Client: The target is an XRE family transcriptional regulator from Bacillota.

Target sequence: MKRYYNTKGSAERIRQLRKRSHVTQSMLAEQANISVDTVKRLERGNEGSVNVLLAIADVYDVSLDYLVGCEDAAR

Starting minibinder: SIKLNPEQEKVLQEGLELFAKSSDDDEEKFREIVKLARKHGFPNTIISEILYRVGKAAGVSPREINRLNFEVLA

Folding the sequences together gives this model.
């Protein structure tokens, strides 16, 4: 199976992780040390850089594959 | 970050003092803070902000804080 960056799937996973942790977009931005605009763009289905995705994946202890929509379960 | 009102700031200070004084593990301390915050009727986003600030001040990583938050706010 060929893996690809599923931006819509990624957006939904980021939103669900954030909702599960009970944080606002501004709080996630602070925790991952990225701009709130970056979080908003990601949750709208826009593409994020590798370093941004790694920062979010680290905050939630999930694999990069999961965060980009490739894996079915967090970690 | 979220701006806290005076009542929420008081609970934050009590959480900071708890981490400074208690030998309980971090999960137990988080649960005590959640119990106190819920008595005040704080929404979960405020509780999560308080827990993040307390954990960060105590040197707990964002990853571990989020793991604990998933546990205690479930």
């Amino acid at each position: 199976m060929k893996r690809y960056y599923n931006t819509k799937g990624s957006a939904e996973r980021i939103r669900q992780l954030r909702k599960r942790s009970h944080v606002t977009q501004s709080m996630l931005a602070e925790q991952a040390n990225i701009s709130v605009d970056t979080v908003k763009r990601l949750e709208r289905g826009n593409e994020g850089s590798v370093n941004v995705l790694l920062a979010i994946a680290d905050v939630y202890d999930v694999s990069l594959d999961y965060l980009v929509g490739c894996e079915d379960a967090a970690r | 970050s979220i701006k806290l009102n005076p009542e929420q700031e008081k609970v934050l200070q009590e959480g900071l003092e708890l981490f400074a004084k208690s030998s309980d593990d971090d999960e137990e301390k988080f649960r005590e803070i959640v119990k106190l915050a819920r008595k005040h009727g704080f929404p979960n986003t405020i509780i999560s902000e308080i827990l993040y600030r307390v954990g960060k001040a105590a040197g707990v990583s964002p990853r571990e804080i989020n793991r604990l938050n998933f546990e205690v706010l479930a």

Consultant: All structures here, and all gains, losses and ties, are computed estimates rather than measurements.

Client: The first step is N44D, in the binder's helix 3, where N44 rests against the target's H22. Could it give the binder a tighter hold?

Consultant: No, the predicted hold is looser, so the starting design remains the baseline. D44 still meets H22, and the binder's S1 and S48 add hydrogen bonds to the target's S26 and H22, respectively. The contacts don't explain the loss, though a negative charge may be costly to shield from water here.

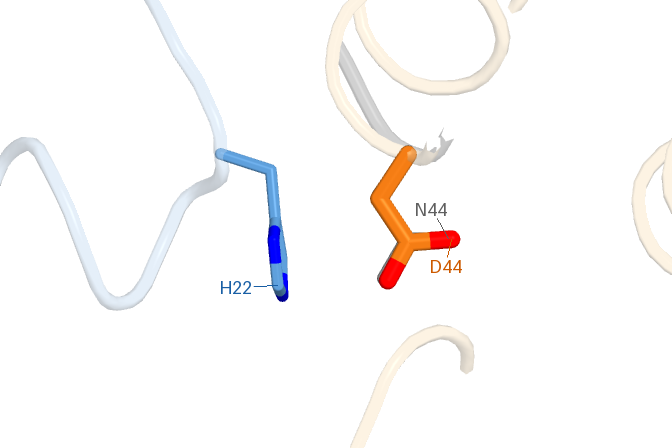
N44D beside the target's H22, with the old side chain gray, the new one orange and target residues blue. Here and below, any dashes link polar atoms that lie close in one sampled model; only those that persist from model to model count as bonds in the text.

Client: In helix 4, the binder's N66 hydrogen-bonds to the target's Q31 and leans on its Y60. Is binding lower or higher after N66Q?

Consultant: Far lower, by prediction, and no reliable bound arrangement emerges. Glutamine keeps the amide but adds a carbon, which suggests that reach matters at this position.

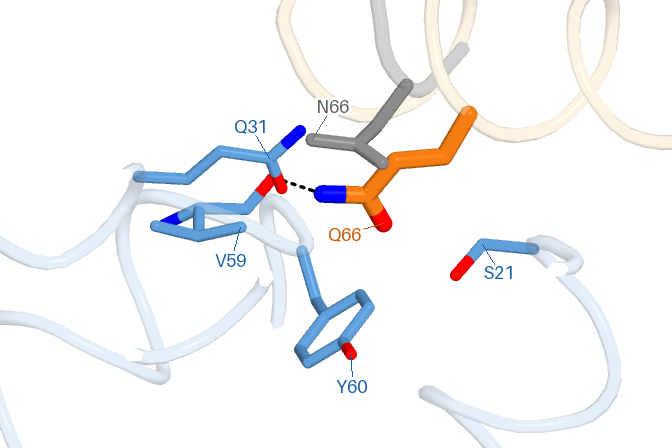
N66Q with the target's S21, Q31, V59 and Y60.

Client: The binder's F70, also in helix 4, lies against the target's R20, S21 and Y60. Can F70T be regarded as beneficial for engagement?

Consultant: No, it is predicted to be detrimental, and the binder's placement becomes uncertain. A small, polar threonine probably cannot cover the surface that the ring does.

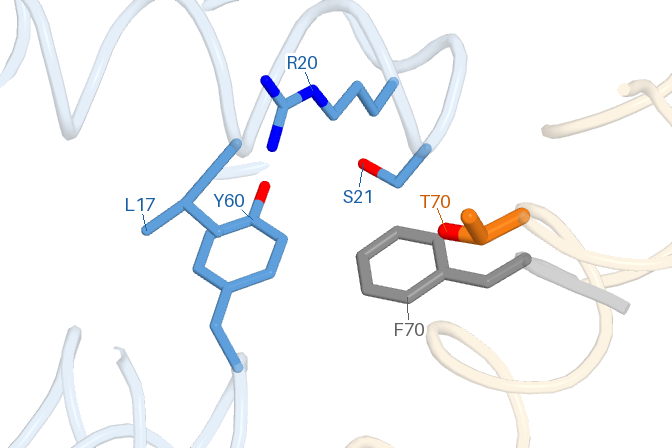
F70T with the target's L17, R20, S21 and Y60.

Client: Next come S48N and R67K together. The binder's S48, in helix 3, hydrogen-bonds to the target's S21 backbone and touches its H22, while R67, in helix 4, has no stable partner. Is this a worse binder than the baseline?

Consultant: Yes, it is expected to bind far worse, with no trustworthy pose. Asparagine may crowd a spot that suits serine, but this step alone cannot separate the two mutations.

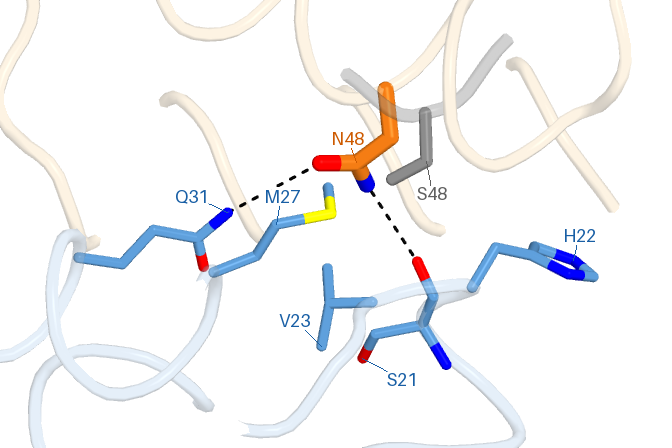
S48N with the target's S21, H22, V23, M27 and Q31.

Client: The binder's E49, in helix 3, touches the target's M27, and its N66 meets the target's Q31 and Y60. Could E49M with N66M tighten the hold?

Consultant: No, the modelled hold is far looser, and the new contacts cannot be placed with confidence. Methionine cannot reproduce the amide's hydrogen bond at position 66, a plausible cost, although E49M may also contribute.

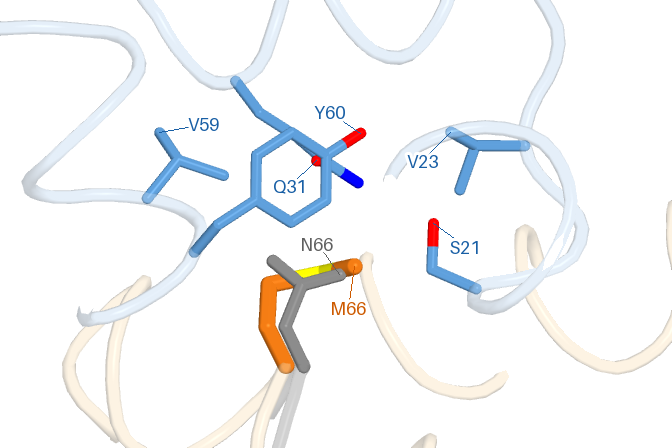
N66M with the target's S21, V23, Q31, V59 and Y60.

Client: I2, in the binder's opening loop, touches the target's M27, and the binder's F70 covers the target's R20, S21 and Y60. Is binding lower or higher after I2L with F70W?

Consultant: Predicted binding is higher, and both mutations enter the baseline. L2 contacts the target's T24 and M27, W70 rests on its R20, and the binder's N66 gains a hydrogen bond to the target's S21. The broad indole may suit the arginine side chain, and leucine may fit its patch better, but either could be responsible.

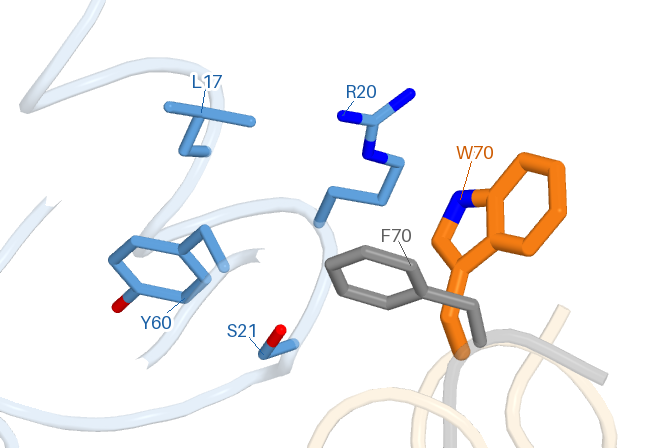
F70W with the target's L17, R20, S21 and Y60.

Client: A74, at the tip of the binder's tail, makes no lasting contact with the target. Can A74P be regarded as beneficial?

Consultant: Yes, the computed benefit is large, and P74 joins the baseline. Its backbone hydrogen-bonds to the target's H22. The backbones of the binder's W70 and L73 now bond to the target's R20, and the binder's N69 to the target's S21 backbone, although N66 loses its bond to the target's Q31. Proline restricts backbone rotation, so it may settle the tail in a shape that offers these bonds.

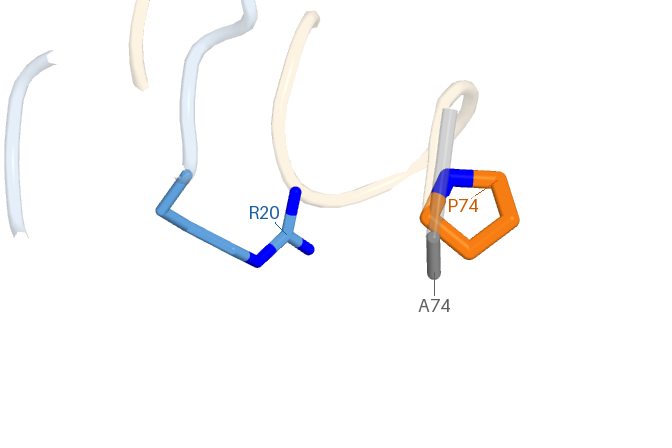
A74P with the target's R20.

Client: Now L2Y with R63H. The binder's L2 sits on the target's M27, and R63, in helix 4, forms salt bridges with the target's D58 and D61. Does this bind worse than the baseline?

Consultant: Yes, far worse in the prediction. Y2 only grazes the target's T24, and H63 touches D61 with neither salt bridge. The binder's S1 also loses its backbone bond to the target's E30. A shorter, mostly neutral histidine seems a poor partner for two aspartates, though the bulky tyrosine may share the blame.

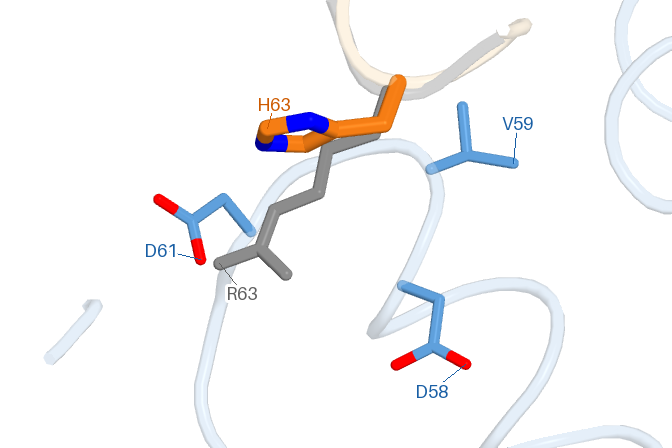
R63H with the target's D58, V59 and D61.

Client: On the present baseline, the binder's N44 still touches the target's H22. Could N44D give a tighter hold in this setting?

Consultant: No, the expected hold is again looser. D44 stays against H22, but the binder's P74 loses its bond to that histidine. Two losses in different settings suggest that the neutral amide suits this spot better than a carboxylate.

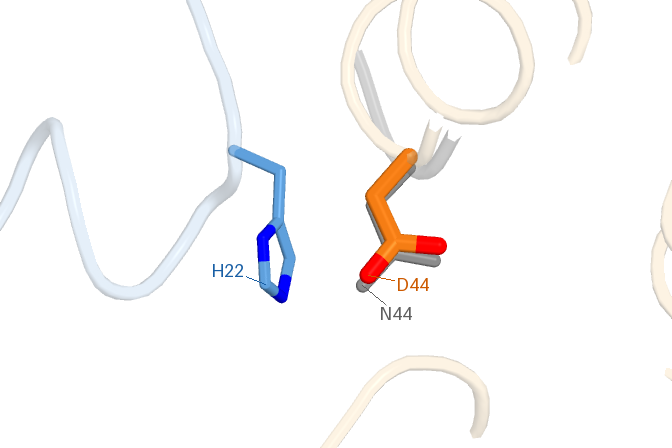
N44D with the target's H22.

Client: The binder's W70 now lies against the target's L17, R20 and S21, hydrogen-bonding to S21 and, through its backbone, to R20. Is binding lower or higher after the reversal W70F?

Consultant: Lower, as modelled, so W70 stays. F70 contacts the target's R20, S21 and Y60 with neither hydrogen bond. The binder's N66 switches from the target's S21 to Q31, and S48 loses a bond to the target's H22 backbone. This isolates a contribution from tryptophan, probably through its larger ring and its ability to donate a hydrogen bond.

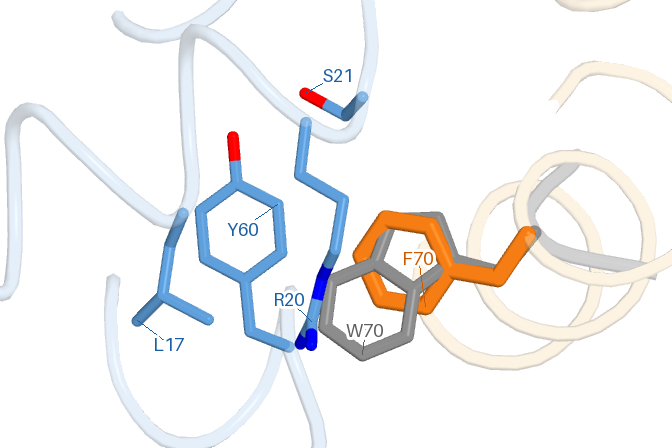
W70F with the target's L17, R20, S21 and Y60.

Client: In the baseline, the binder's S48 touches the target's H22 and bonds to the backbone of both S21 and H22. Can S48N alone be considered beneficial?

Consultant: No, it is predicted to be highly detrimental, leaving no dependable picture of the complex. Serine's short hydroxyl probably fits close against the target's backbone, where a longer amide cannot make the same pair of bonds.

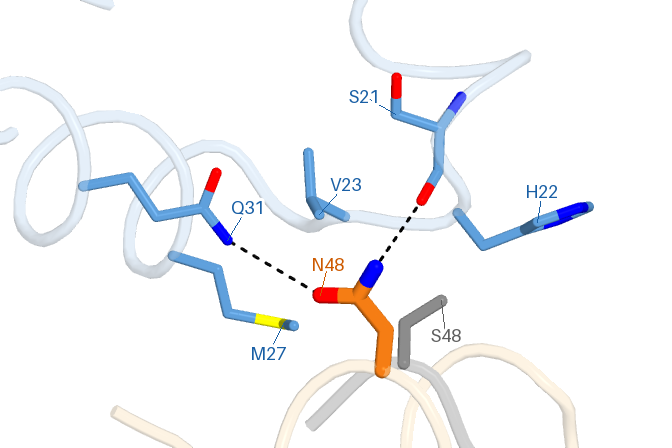
S48N with the target's S21, H22, V23, M27 and Q31.

Client: What about N44D and W70F together, changing the binder's contacts with the target's H22 and with its L17, R20 and S21? Is that a worse binder?

Consultant: Yes, its computed binding is far worse. D44 keeps touching H22, and F70 meets the target's R20, S21 and Y60 without tryptophan's hydrogen bonds. The binder's S48 and P74 both lose their bonds to H22, and N66 trades the target's S21 for Q31. The two separate costs appear to accumulate.

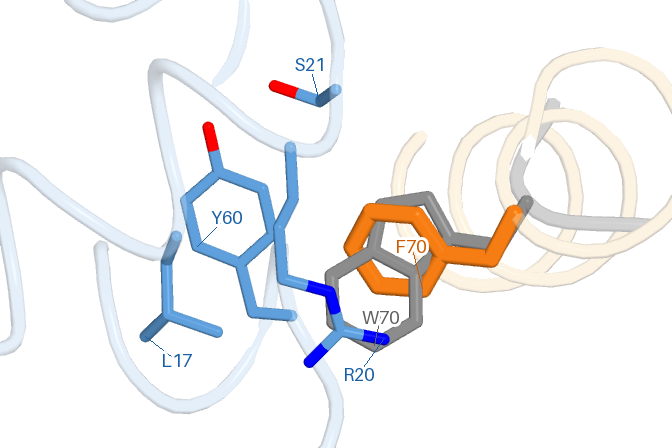
W70F with the target's L17, R20, S21 and Y60.

Client: This step pairs S48N with V60L. The binder's S48 bonds to the target's backbone at S21 and H22, while V60, in a binder loop, has no regular target contact. Could the pair tighten the hold?

Consultant: No, the predicted hold is much looser. N48 touches the target's H22 and M27 but keeps only the S21 backbone bond, and L60 finds no partner. The binder's E49 and Y52 come away from the target's M27 and E30, respectively, and N66 shifts from the target's S21 to Q31. Asparagine may be nudging helix 3 out of place, and its result alone suggests it could account for the loss.

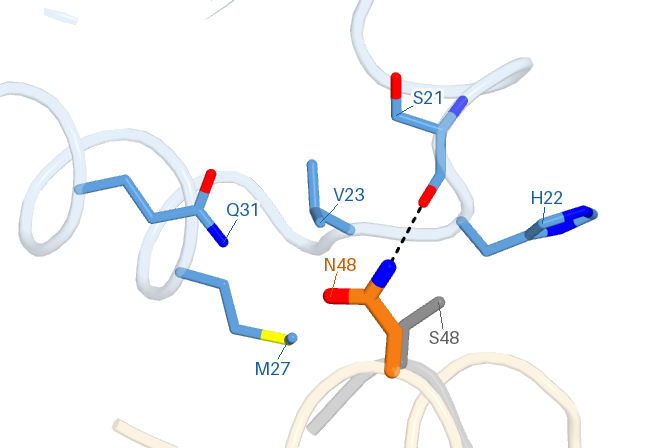
S48N with the target's S21, H22, V23, M27 and Q31.

Client: The binder's K21, in helix 1, has no persistent contact with the target. Is binding lower or higher after K21E?

Consultant: Much lower, according to the prediction. E21 has no persistent contact either, so the contacts offer no explanation. Reversing the charge might disturb the binder's own fold or its longer-range electrostatics, but that is conjecture.

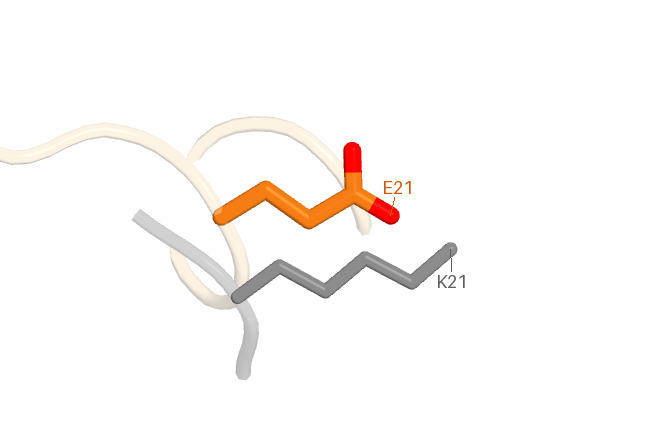
K21E, with no target residue near enough to be drawn.

Client: The binder's R67, in helix 4, also lacks a steady partner on the target. Can R67K alone be regarded as beneficial?

Consultant: No, it is predicted to be inconsequential, and the baseline keeps R67. K67 makes no steady contact, while the binder's P62 settles against the target's Q31. Exchanging positive residues seems tolerated here, which points to S48N as the likelier problem in their earlier pairing.

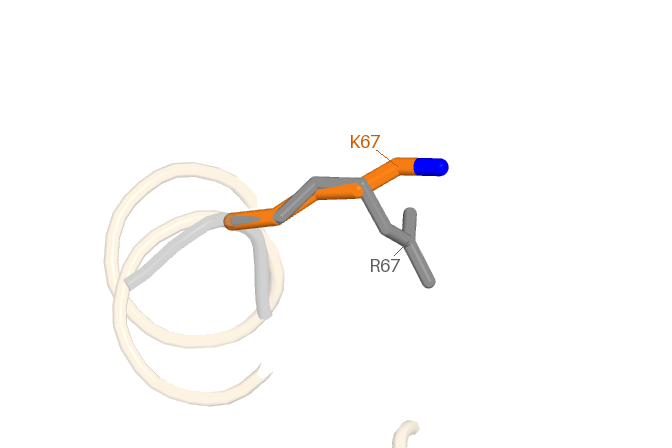
R67K, with no target residue near enough to be drawn.

Client: In the binder's helix 4, P62 brushes the target's Q31 and V59, and R63 pairs with its D58 and D61. Does P62K with R63I make a worse binder?

Consultant: Yes, it is expected to bind far worse, and its position on the target is unresolved. Isoleucine cannot form salt bridges, and replacing proline may alter the start of the helix. Their shares in the loss are unknown.

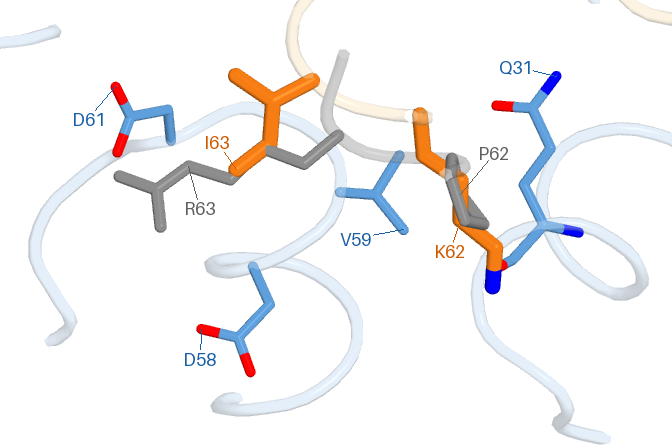
R63I and P62K with the target's Q31, D58, V59 and D61.

Client: The binder's Y52, in helix 3, lies across the target's E30 and Q31. Could Y52H, together with R63H at the salt bridges to the target's D58 and D61, give a tighter hold?

Consultant: No, the computed hold is far looser, with no convincing bound structure. Histidine offers less surface than tyrosine and less charge than arginine, so both may matter. Every variant replacing R63 fares badly, but each carries a second mutation.

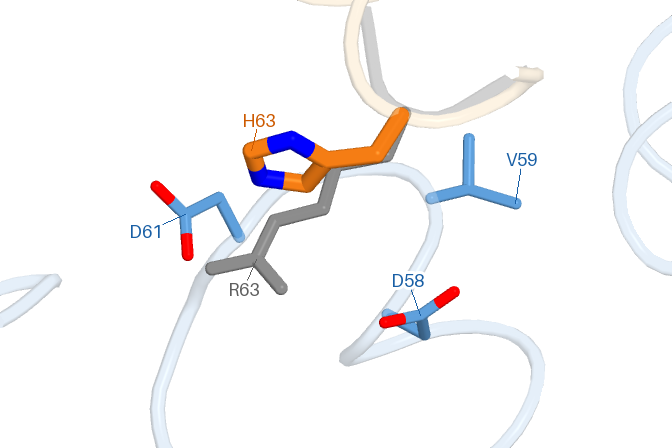
R63H with the target's D58, V59 and D61, with the variant laid onto the earlier design's pose.

Client: S1, in the binder's opening loop, bonds through its backbone to the target's S26 and E30, and S48 bonds to the target's backbone at S21 and H22. Is binding lower or higher after S1T with S48Y?

Consultant: Far lower, as predicted, and the pose is too uncertain to read contacts from. Tyrosine is probably too bulky for a site that already disfavors asparagine, though an effect of S1T cannot be excluded.

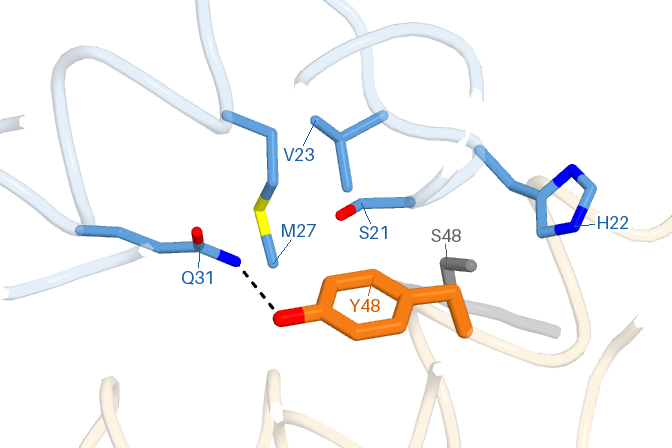
S48Y with the target's S21, H22, V23, M27 and Q31.

Client: Which design is best overall?

Consultant: The one carrying I2L, F70W and A74P. It is predicted to bind far better than the start, with a confidently modelled interface.

Final sequence: SLKLNPEQEKVLQEGLELFAKSSDDDEEKFREIVKLARKHGFPNTIISEILYRVGKAAGVSPREINRLNWEVLP

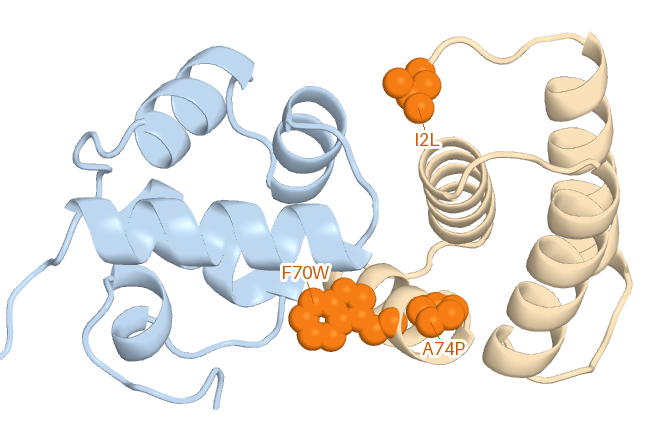
The whole final complex, with the target pale blue, the binder pale orange and the side chains changed by I2L, F70W and A74P as orange spheres.

Client: So what does this target want from a binder?

Consultant: The predictions favor a network of hydrogen bonds around the target's R20, S21 and H22, where a helix gives way to a loop. On the binder, that means a small serine at 48, tryptophan at 70 and proline at 74, supported by neutral asparagines at 44, 66 and 69 and the backbone of L73. Position 74 shows that a residue with no stable contact can still be worth changing.

Around that center, the favored design covers the target's M27 with L2 and E49, lays Y52 over the target's E30 and Q31, and bonds the S1 backbone to the target's S26 and E30. It also answers acidic residues with long, positive side chains, K56 for the target's E30 and R63 for its D58 and D61. These preferences are less certain, since no step changes any of those positions alone.

The predictions argue against larger residues at binder position 48, longer ones at 66, smaller ones at 70 and a negative charge at 44 or 21. More tentatively, they warn against giving up the salt bridges at 63.